Target, a GAD-related domain-containing protein from Hyphomicrobiales (possibly a single domain of it): MPEIDMFAYMIKKLGEPEQAQIVSKEEADSYRGRLPDALLNFWQEHGRGSYKDGTYWICDPAPYRGVIDEIFKFDPKYRPEEMTAIGYDGLGELWIWHREFYDITVTLKLSEVSNPPDSSRTDSKTGEKFSPDFSIGTYIASIRNYDPPCDDDGEPLIPQAIARLGRLNHDEIYGYVPALMLGGQNMASSLQKFSAPEHMMFLASLQPLVLTELTPPEPGHPYGRVVPVRKVGRQ

Starting binder, a nanobody (VHH): EVQLVESGGGLVQAGGSLRLFCAASGFPVSEWDMAWLRQAPGKRREWVALITPIDILQYADSVKDRFTISRDNAKNTVSLQMNSLKPEDTAIYFCARQLGGNFDLWGQGTQVTVSS

Predicted starting complex, target first:
Amino acid sequence: MPEIDMFAYMIKKLGEPEQAQIVSKEEADSYRGRLPDALLNFWQEHGRGSYKDGTYWICDPAPYRGVIDEIFKFDPKYRPEEMTAIGYDGLGELWIWHREFYDITVTLKLSEVSNPPDSSRTDSKTGEKFSPDFSIGTYIASIRNYDPPCDDDGEPLIPQAIARLGRLNHDEIYGYVPALMLGGQNMASSLQKFSAPEHMMFLASLQPLVLTELTPPEPGHPYGRVVPVRKVGRQ
Amino acid sequence: EVQLVESGGGLVQAGGSLRLFCAASGFPVSEWDMAWLRQAPGKRREWVALITPIDILQYADSVKDRFTISRDNAKNTVSLQMNSLKPEDTAIYFCARQLGGNFDLWGQGTQVTVSS
């Protein structure tokens, strides 16, 4: 029986990407060694595009090179040359693949960075890690299970933004005006449509991002806690 | 309300067997990456086994060939069959589901104690 991977499973659950842009073999090959082959094959077969009405995007990495360089310049662990953007959500959460540390998620609206600990995918005795192909597949295919981003009343933001501002195209996001870290409100009426790489660069420039981690569950915190580790970048 | 509840832990002699169960409510285990992790006293929580919706299985080398993860979609449960148990398998065992490279939902854990 031929092996089905998590990308194929995602397509079965969510369908083909909206606004699909098939990637040529030549362009996909230019990422070989930087991105797992499973994603490069997915780009060639199904393309880049969006899911759930522009809520989640598998993206062209190139426009986000500057954003990654700005956030991670001089970081002692997360070196930007090891990083490639792979997607984002419609509110500008950026998904990054690191060649060594795999999935890195940047939540720009909160100035936070997360990277799952190695213990969640590394054998503690042998140091053997999950394969890059398996790991990137589970990372991206998780969009089938994400809750949509919501306002403070629990109402999904993307449908409200679409009704007022129109749908997102490639490399567009909704952003708050003013930004949340500048006192903006988490509500759809505060959203405007922006170029994704430009708005992400703006948010990254406002303050240093903080590396966070999720603690294990404990009494009083059944889902764990998000705790700061250190600022990202020059120490 | 989404929830994971582990059961089946206990005291067992080295060389023995034990089967852990994880009952899920509020979501179907058939659609999630599900895992078992464990934490011994004074140690970091470590990954043990994982199963995807398409039955890709991953095991830590320390338990490979001794432990088997499985899923029962009709009962909405995940199980861990543990054979040839060793004292170093003594730990609290947690069921968890995976989201975006993290585990976003955990059970309270079930104690497994392996006596020599």
């Amino acid at each position: 029986m031929p092996e089905i991977d998590m990308f194929a499973y995602m397509i079965k659950k969510l369908g083909e990407p909206e606004q699909a842009q098939i990637v040529s073999k030549e362009e996909a090959d230019s990422y070989r060694g930087r991105l797992p082959d499973a994603l490069l094959n997915f780009w060639q077969e199904h393309g880049r595009g969006s899911y759930k009405d522009g809520t989640y995007w598998i993206c062209d990495p190139a426009p986000y090179r500057g954003v990654i360089d700005e956030i991670f310049k001089f970081d002692p662990k997360y070196r930007p040359e090891e990083m490639t953007a792979i997607g984002y959500d419609g509110l500008g959460e950026l998904w990054i693949w690191h060649r060594e540390f795999y999935d890195i998620t940047v939540t720009l609206k909160l100035s936070e960075v997360s990277n799952p600990p190695d213990s969640s995918r590394t054998d503690s005795k042998t140091g053997e890690k999950f394969s890059p192909d398996f790991s990137i597949g589970t990372y991206i295919a998780s969009i089938r299970n994400y809750d949509p981003p919501c306002d403070d009343d629990g109402e999904p933001l993307i449908p409200q933004a679409i009704a007022r501002l129109g749908r997102l195209n490639h490399d567009e996001i909704y952003g708050y005006v003013p930004a949340l870290m500048l006192g903006g409100q988490n509500m759809a009426s505060s959203l405007q449509k922006f170029s994704a790489p430009e708005h992400m660069m703006f948010l990254a420039s406002l303050q240093p991002l903080v590396l966070t981690e999720l603690t294990p569950p404990e009494p009083g915190h059944p889902y764990g806690r998000v705790v700061p580790v250190r600022k990202v970048g020059r120490q | 309300e989404v929830q994971l509840v582990e059961s089946g832990g206990g005291l067992v002699q080295a060389g023995g067997s034990l089967r852990l169960f994880c009952a899920a409510s509020g979501f179907p285990v058939s659609e999630w990456d599900m895992a078992w992790l464990r934490q011994a006293p004074g140690k970091r929580r470590e990954w043990v086994a994982l199963i995807t919706p398409i039955d890709i299985l991953q095991y830590a080398d320390s338990v490979k060939d001794r432990f088997t993860i499985s899923r029962d979609n009709a009962k909405n449960t995940v199980s861990l069959q543990m054979n040839s148990l060793k004292p170093e398998d003594t730990a609290i065992y947690f069921c968890a589901r995976q989201l975006g490279g993290n585990f976003d939902l955990w059970g309270q854990g079930t104690q497994v104690t392996v006596s020599s």

The site included helical target residues Met6, Tyr9, Lys13, Phe134, Ser142, Arg144 and Asn145, along with loop residues such as Pro116, Ser120 and Phe130. The nanobody met it with its three CDR loops and part of its framework. Numbering is sequential along each chain, with no antibody scheme applied.

All structures and binding effects were predicted by a model, and experiments might show otherwise. Each variant was made from and compared with the baseline, the best design up to that point. All mutations were in the binder.

## Variant 1: W32Y

Trp32 in CDR1 rested against target Asn145. Replacing it with tyrosine was predicted to be severely damaging, and no reliable complex emerged. The smaller ring may have covered Asn145 less well or given the loop less support.

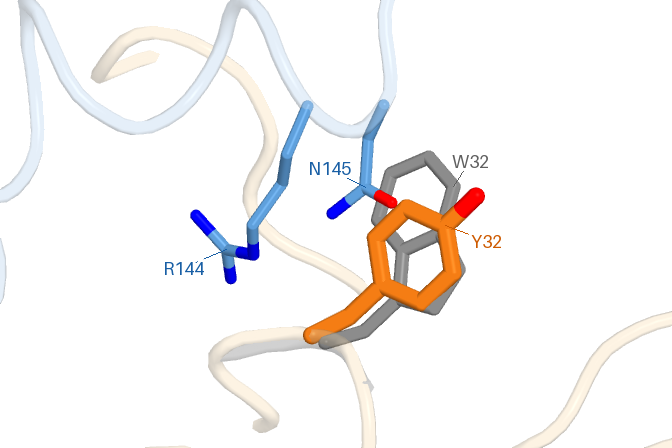
W32Y overlaid on the baseline pose near target Arg144 and Asn145, with the old side chain gray, the new one orange and target residues blue. In every panel, a dashed line is a polar contact in that particular model; a bond that most other predictions lack is treated as absent in the text.

## Variant 2: G100R

Gly100 in CDR3 hydrogen-bonded through its backbone to target Ser142. Arginine here was computed to be highly unfavorable, leaving the binding mode uncertain. A backbone lying this close to the target helix probably had little room for a long side chain.

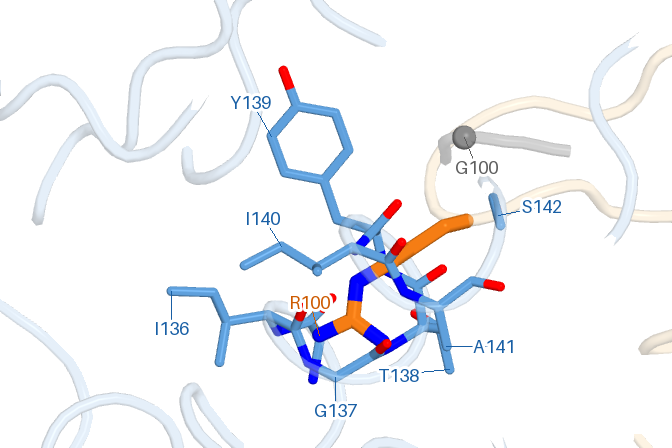
G100R overlaid on the baseline pose beside target residues Ser135 to Ser142.

## Variant 3: D33P/P53R/L105Q

Asp33 in CDR1 formed a salt bridge with target Arg144, while Pro53 in CDR2 lay against target Tyr9 and Leu105 in CDR3 against target Tyr223. The triple mutant was far less likely to bind, by the model, and could not be placed reliably. Proline cannot form the salt bridge, but either of the other mutations could also have contributed.

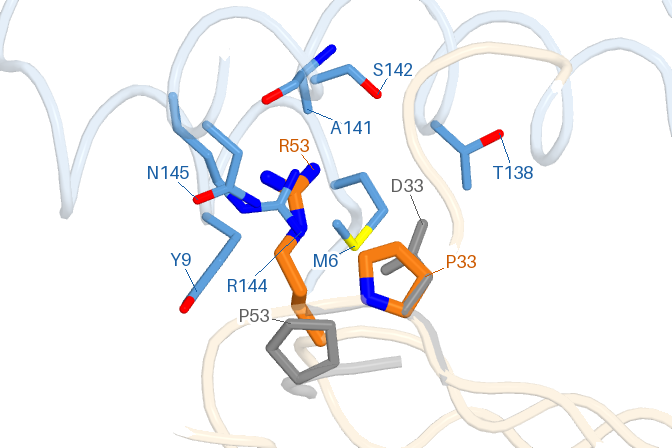
P53R and D33P overlaid on the baseline pose near target Met6, Tyr9 and Arg144.

## Variant 4: F103Y

Phe103 in CDR3 contacted target Ser120. The predicted effect of tyrosine was positive, and this variant became the baseline. Tyr103 kept the contact and added a hydrogen bond to the Ser120 backbone. The hydroxyl probably suited the exposed polar groups of this target loop while leaving the ring's packing intact.

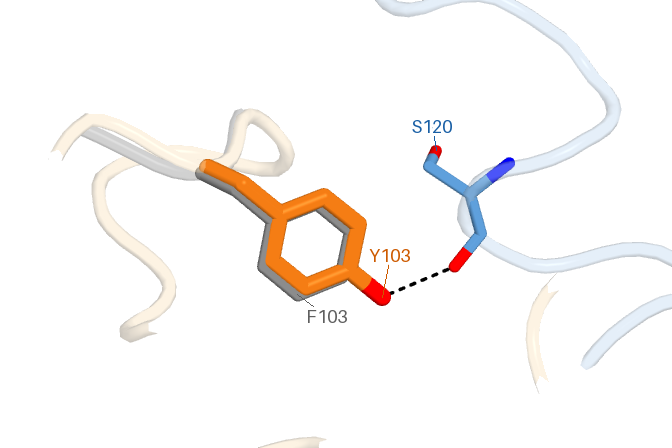
F103Y beside target Ser120.

## Variant 5: D33Y

This mutation changed only Asp33, the salt-bridge partner of target Arg144. It was predicted to be very damaging, with no dependable pose. Tyrosine removed the negative charge and added bulk, and the loss of charge pairing could also account for variant 3.

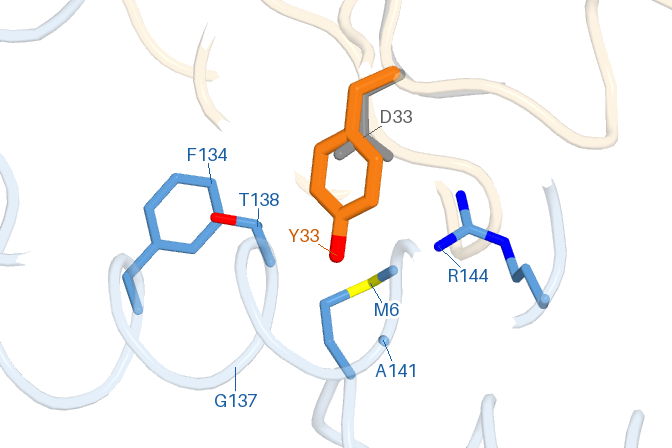
D33Y overlaid on the baseline pose near target Phe134, Thr138 and Arg144.

## Variant 6: W32S/Q98H/G101F

Trp32 lay against target Asn145. In CDR3, Gln98 grazed target Thr138, and Gly101 made marginal contact with target Asp103, Pro116 and Ser120. The combination was computed to be strongly unfavorable and gave no trustworthy complex. Loss of the tryptophan ring and crowding at position 101 were both plausible causes.

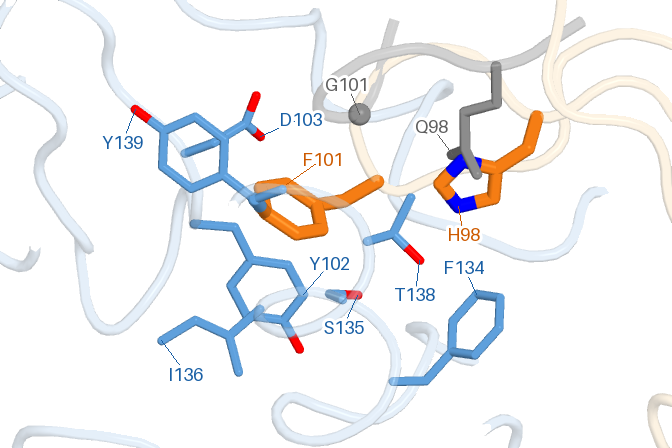
G101F and Q98H near target Asp103, Phe134, Thr138 and Tyr139.

## Variant 7: Q58K/Q98R/N102Y

Gln58 in CDR2 sat against target Phe130 and Phe134. In CDR3, Gln98 only brushed target Thr138, and Asn102 contacted target Pro116. This variant was more likely to bind, by the model, and replaced the baseline, with F103Y retained.

Lys58 stayed against both phenylalanines, and Arg98 hydrogen-bonded to Thr138. Tyr102 formed a hydrogen bond with target Ser114 and lay across Pro116 and Pro117, while binder Leu99 gained contact with target Ser142. Arginine's reach, lysine's aliphatic stem and tyrosine's fit against proline rings could each have helped, but this variant did not distinguish among them.

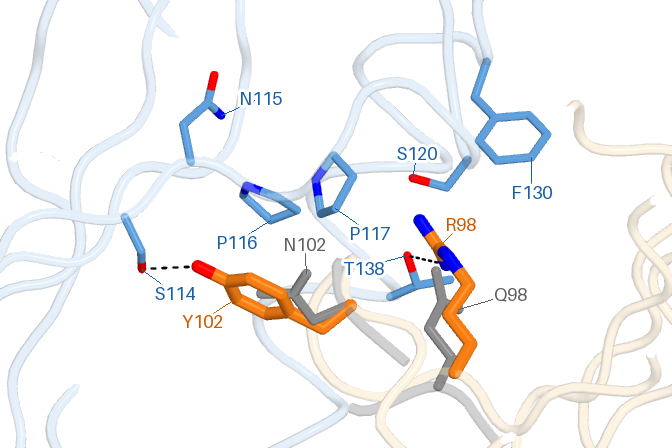
N102Y and Q98R near target Ser114, Pro116, Pro117 and Thr138.

## Variant 8: D104L

Asp104 in CDR3 had only a glancing contact with target Tyr223. Leucine had a large negative predicted effect, and the model found no convincing pose. So small a contact did not explain the result; the aspartate may instead have helped to shape CDR3.

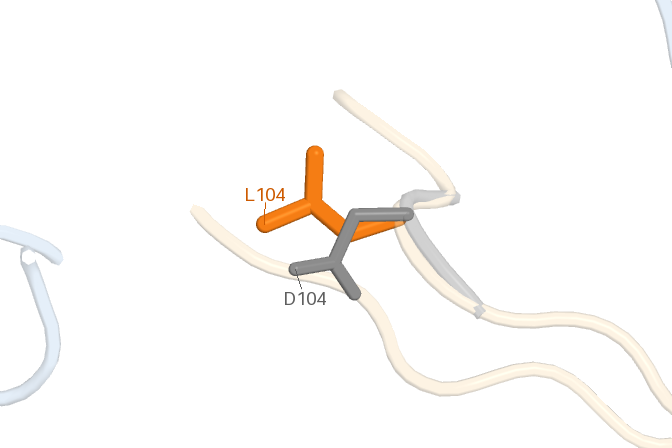
D104L overlaid on the baseline pose, with no target residue close enough to be drawn.

## Variant 9: Y102I

Tyr102 hydrogen-bonded to target Ser114 and covered Pro116 and Pro117. Isoleucine was computed to be very unfavorable, and the docking became unreliable. Since earlier designs had docked with Asn102, the lost tyrosine contacts seemed an insufficient explanation. A nonpolar, β-branched side chain may have suited the loop poorly.

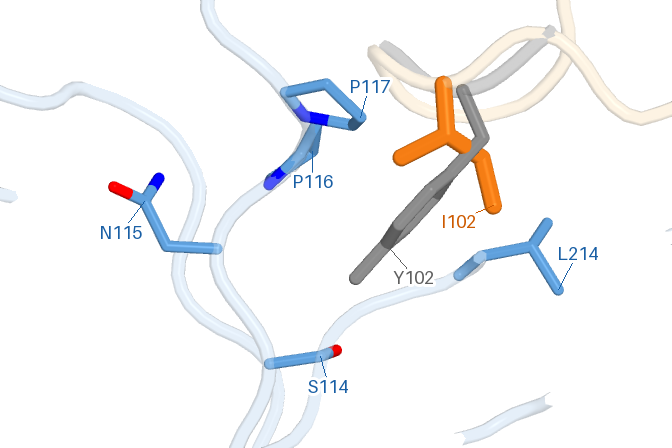
Y102I overlaid on the baseline pose near target Ser114, Pro116, Pro117 and Leu214.

## Variant 10: T52V/R98K/Y102L

Thr52 in CDR2 contacted target Met6 and Phe134, Arg98 bonded to target Thr138, and Tyr102 engaged target Ser114 and the neighboring prolines. Together, the mutations were predicted to be highly damaging.

Val52 kept the threonine's contacts, but Lys98 merely grazed Ser120 and Thr138, and Leu102 retained only Pro116. Binder Leu99 also lost contact with target Ser142. These changes suggested a looser fit along CDR3, although no single mutation could be held responsible.

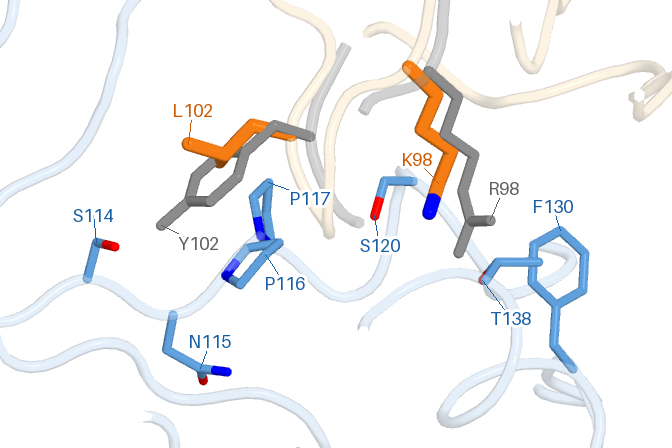
Y102L and R98K near target Ser114, Pro116, Ser120 and Thr138.

## Variant 11: W32Y/R98W/G100A

Trp32 contacted target Asn145, while Arg98 and the Gly100 backbone hydrogen-bonded to target Thr138 and Ser142, respectively. By the model, this variant was much less likely to bind, and its position was undefined. W32Y had been very unfavorable alone, so the result said little about the two CDR3 mutations.

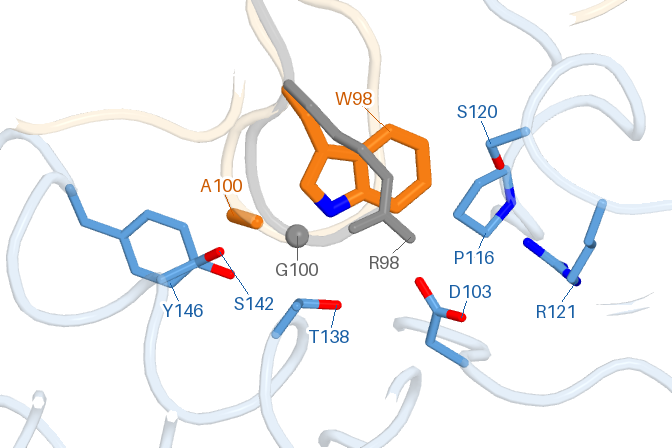
G100A and R98W overlaid on the baseline pose near target Ser120, Thr138 and Ser142.

## Variant 12: P53A/R98F/D104Y

Pro53 rested on target Tyr9, Arg98 bonded to target Thr138, and Asp104 lay at the edge of the interface. The predicted effect was strongly negative, with no credible complex. Phenylalanine could not reproduce the arginine's hydrogen bond, and Asp104 was again lost, as in variant 8. Alanine may also have relaxed CDR2, so the cause remained unresolved.

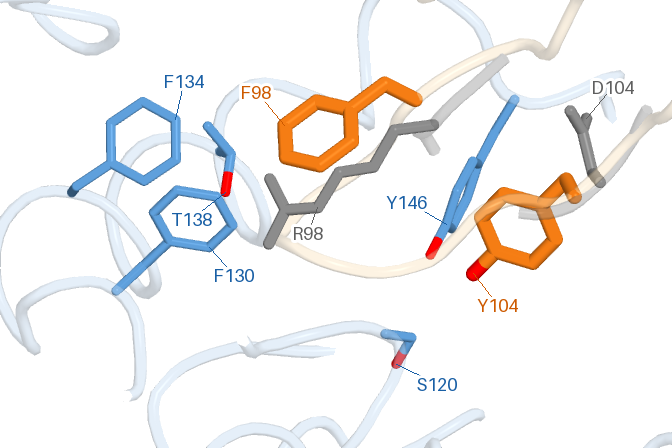
R98F and D104Y with target Ser120, Phe130, Phe134, Thr138 and Tyr146.

## Variant 13: E31H/W32S/G101F

Glu31 in CDR1 formed a salt bridge with target Lys13 and backbone hydrogen bonds with target Arg144 and Asn145. Trp32 also touched Asn145, and the Gly101 backbone in this baseline bonded to target Ser120. The set was computed to be severely unfavorable and yielded no reliable pose. It removed an acidic partner for Lys13, but the W32S/G101F pair shared with variant 6 might have been enough.

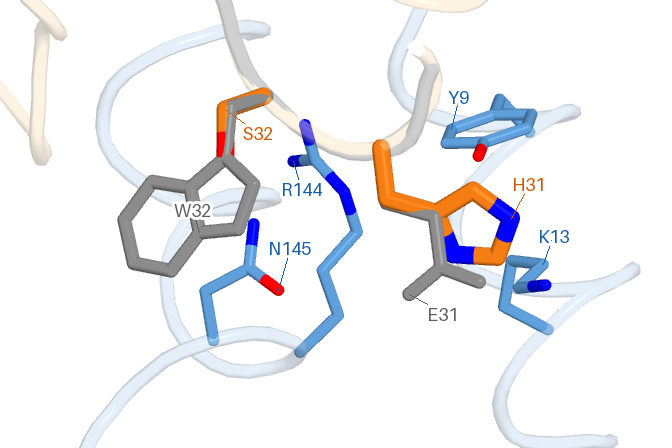
E31H and W32S overlaid on the baseline pose near target Tyr9, Lys13, Arg144 and Asn145.

## Variant 14: W32Y/D33P/R98Y

Trp32, Asp33 and Arg98 engaged target Asn145, Arg144 and Thr138, respectively. Changing all three was predicted to be very damaging and left the binder without a well-defined placement. Both CDR1 positions had been sensitive to single mutations, so the effect of Tyr98 could not be judged.

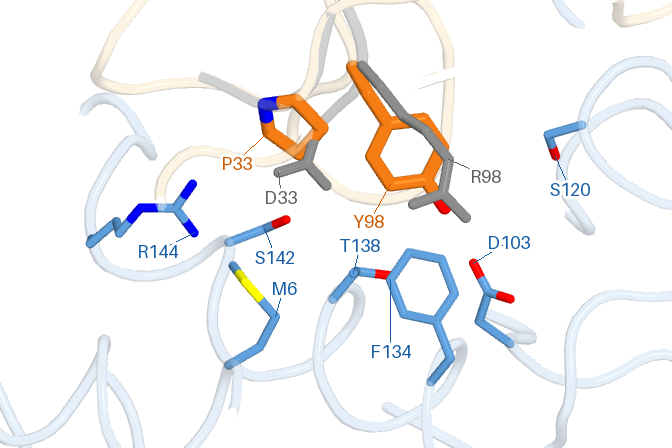
R98Y and D33P overlaid on the baseline pose near target Phe134, Thr138 and Arg144.

## Variant 15: L50Q/I54F/Y102H

In CDR2, Leu50 lay against target Phe130 and Phe134, and Ile54 against target Ile4, Asp5, Met6 and Tyr9. Tyr102 contacted target Ser114, Pro116 and Pro117. The variant was far less likely to bind, by the model, and its pose was uncertain. Polar glutamine or bulky phenylalanine may have disturbed the largely hydrophobic CDR2 contact, though a role for His102 was not excluded.

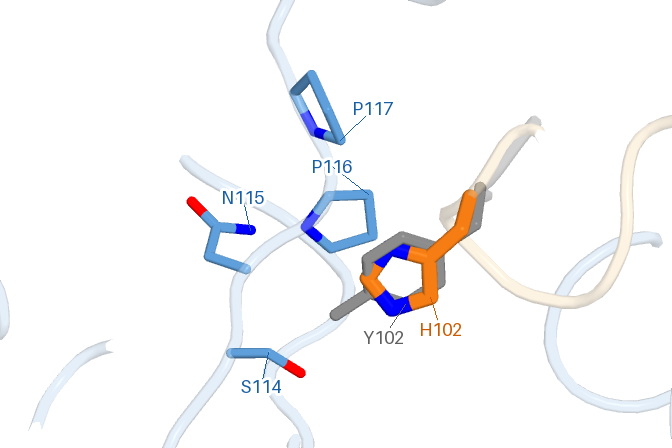
Y102H overlaid on the baseline pose beside target Ser114, Asn115, Pro116 and Pro117.

## Variant 16: Y102N

This mutation restored the starting residue in place of Tyr102, which bonded to target Ser114 and covered Pro116 and Pro117. It was predicted to be tolerated, with essentially no change, and the baseline was kept. Asn102 contacted only Pro116. The tyrosine's extra contacts thus appeared dispensable, suggesting that the gain in variant 7 came mainly from Q58K, Q98R or both.

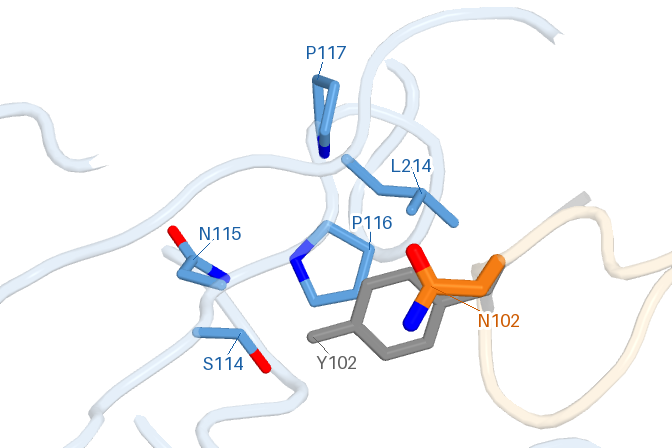
Y102N near target Ser114, Pro116, Pro117 and Leu214.

## Final design

The best design was variant 7, which carried Q58K/Q98R/N102Y/F103Y. It was computed to be more favorable than the starting nanobody, and its interface was predicted with confidence. Tyr103 still contacted target Ser120, although the hydrogen bond to that residue now came from the Gly101 backbone.

Final sequence: EVQLVESGGGLVQAGGSLRLFCAASGFPVSEWDMAWLRQAPGKRREWVALITPIDILKYADSVKDRFTISRDNAKNTVSLQMNSLKPEDTAIYFCARRLGGYYDLWGQGTQVTVSS

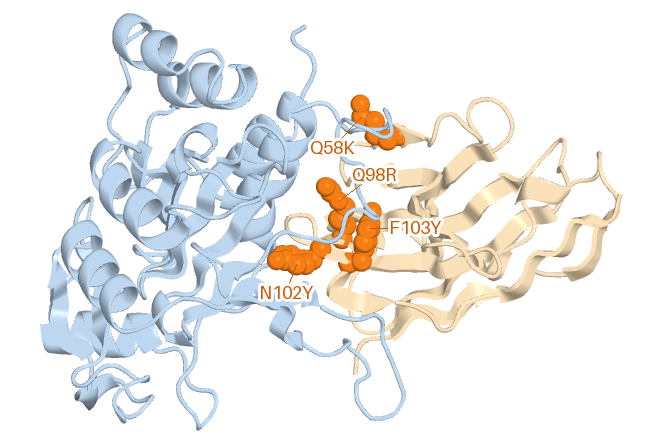
The final complex, with the target pale blue, the binder pale orange and side chains that differ from the start as orange spheres.

## What the predictions favored

In CDR1, the predictions favored tryptophan at position 32 against target Asn145 and aspartate at 33 opposite target Arg144. Glu31 supplied a second salt bridge, to target Lys13, but was never changed alone.

In CDR2, Leu50, Thr52, Pro53, Ile54, Ile56 and Lys58 covered the mostly hydrophobic surface around target Met6, Tyr9, Phe130 and Phe134. Largely nonpolar packing appeared to suit this patch, although the evidence came only from contacts and combined mutations.

In CDR3, the predictions favored glycine at 100 against target Ser142, tyrosine at 103 against target Ser120, and aspartate at 104 despite its minimal contact. Arginine at 98, reaching target Thr138, and glycine at 101 had less direct support. Position 102 accepted either tyrosine or asparagine, both capable of hydrogen bonding.

The changes to avoid, by the model, were shrinking Trp32, removing the charge of Asp33, crowding the CDR3 glycines, and placing aliphatic side chains at 102 or 104.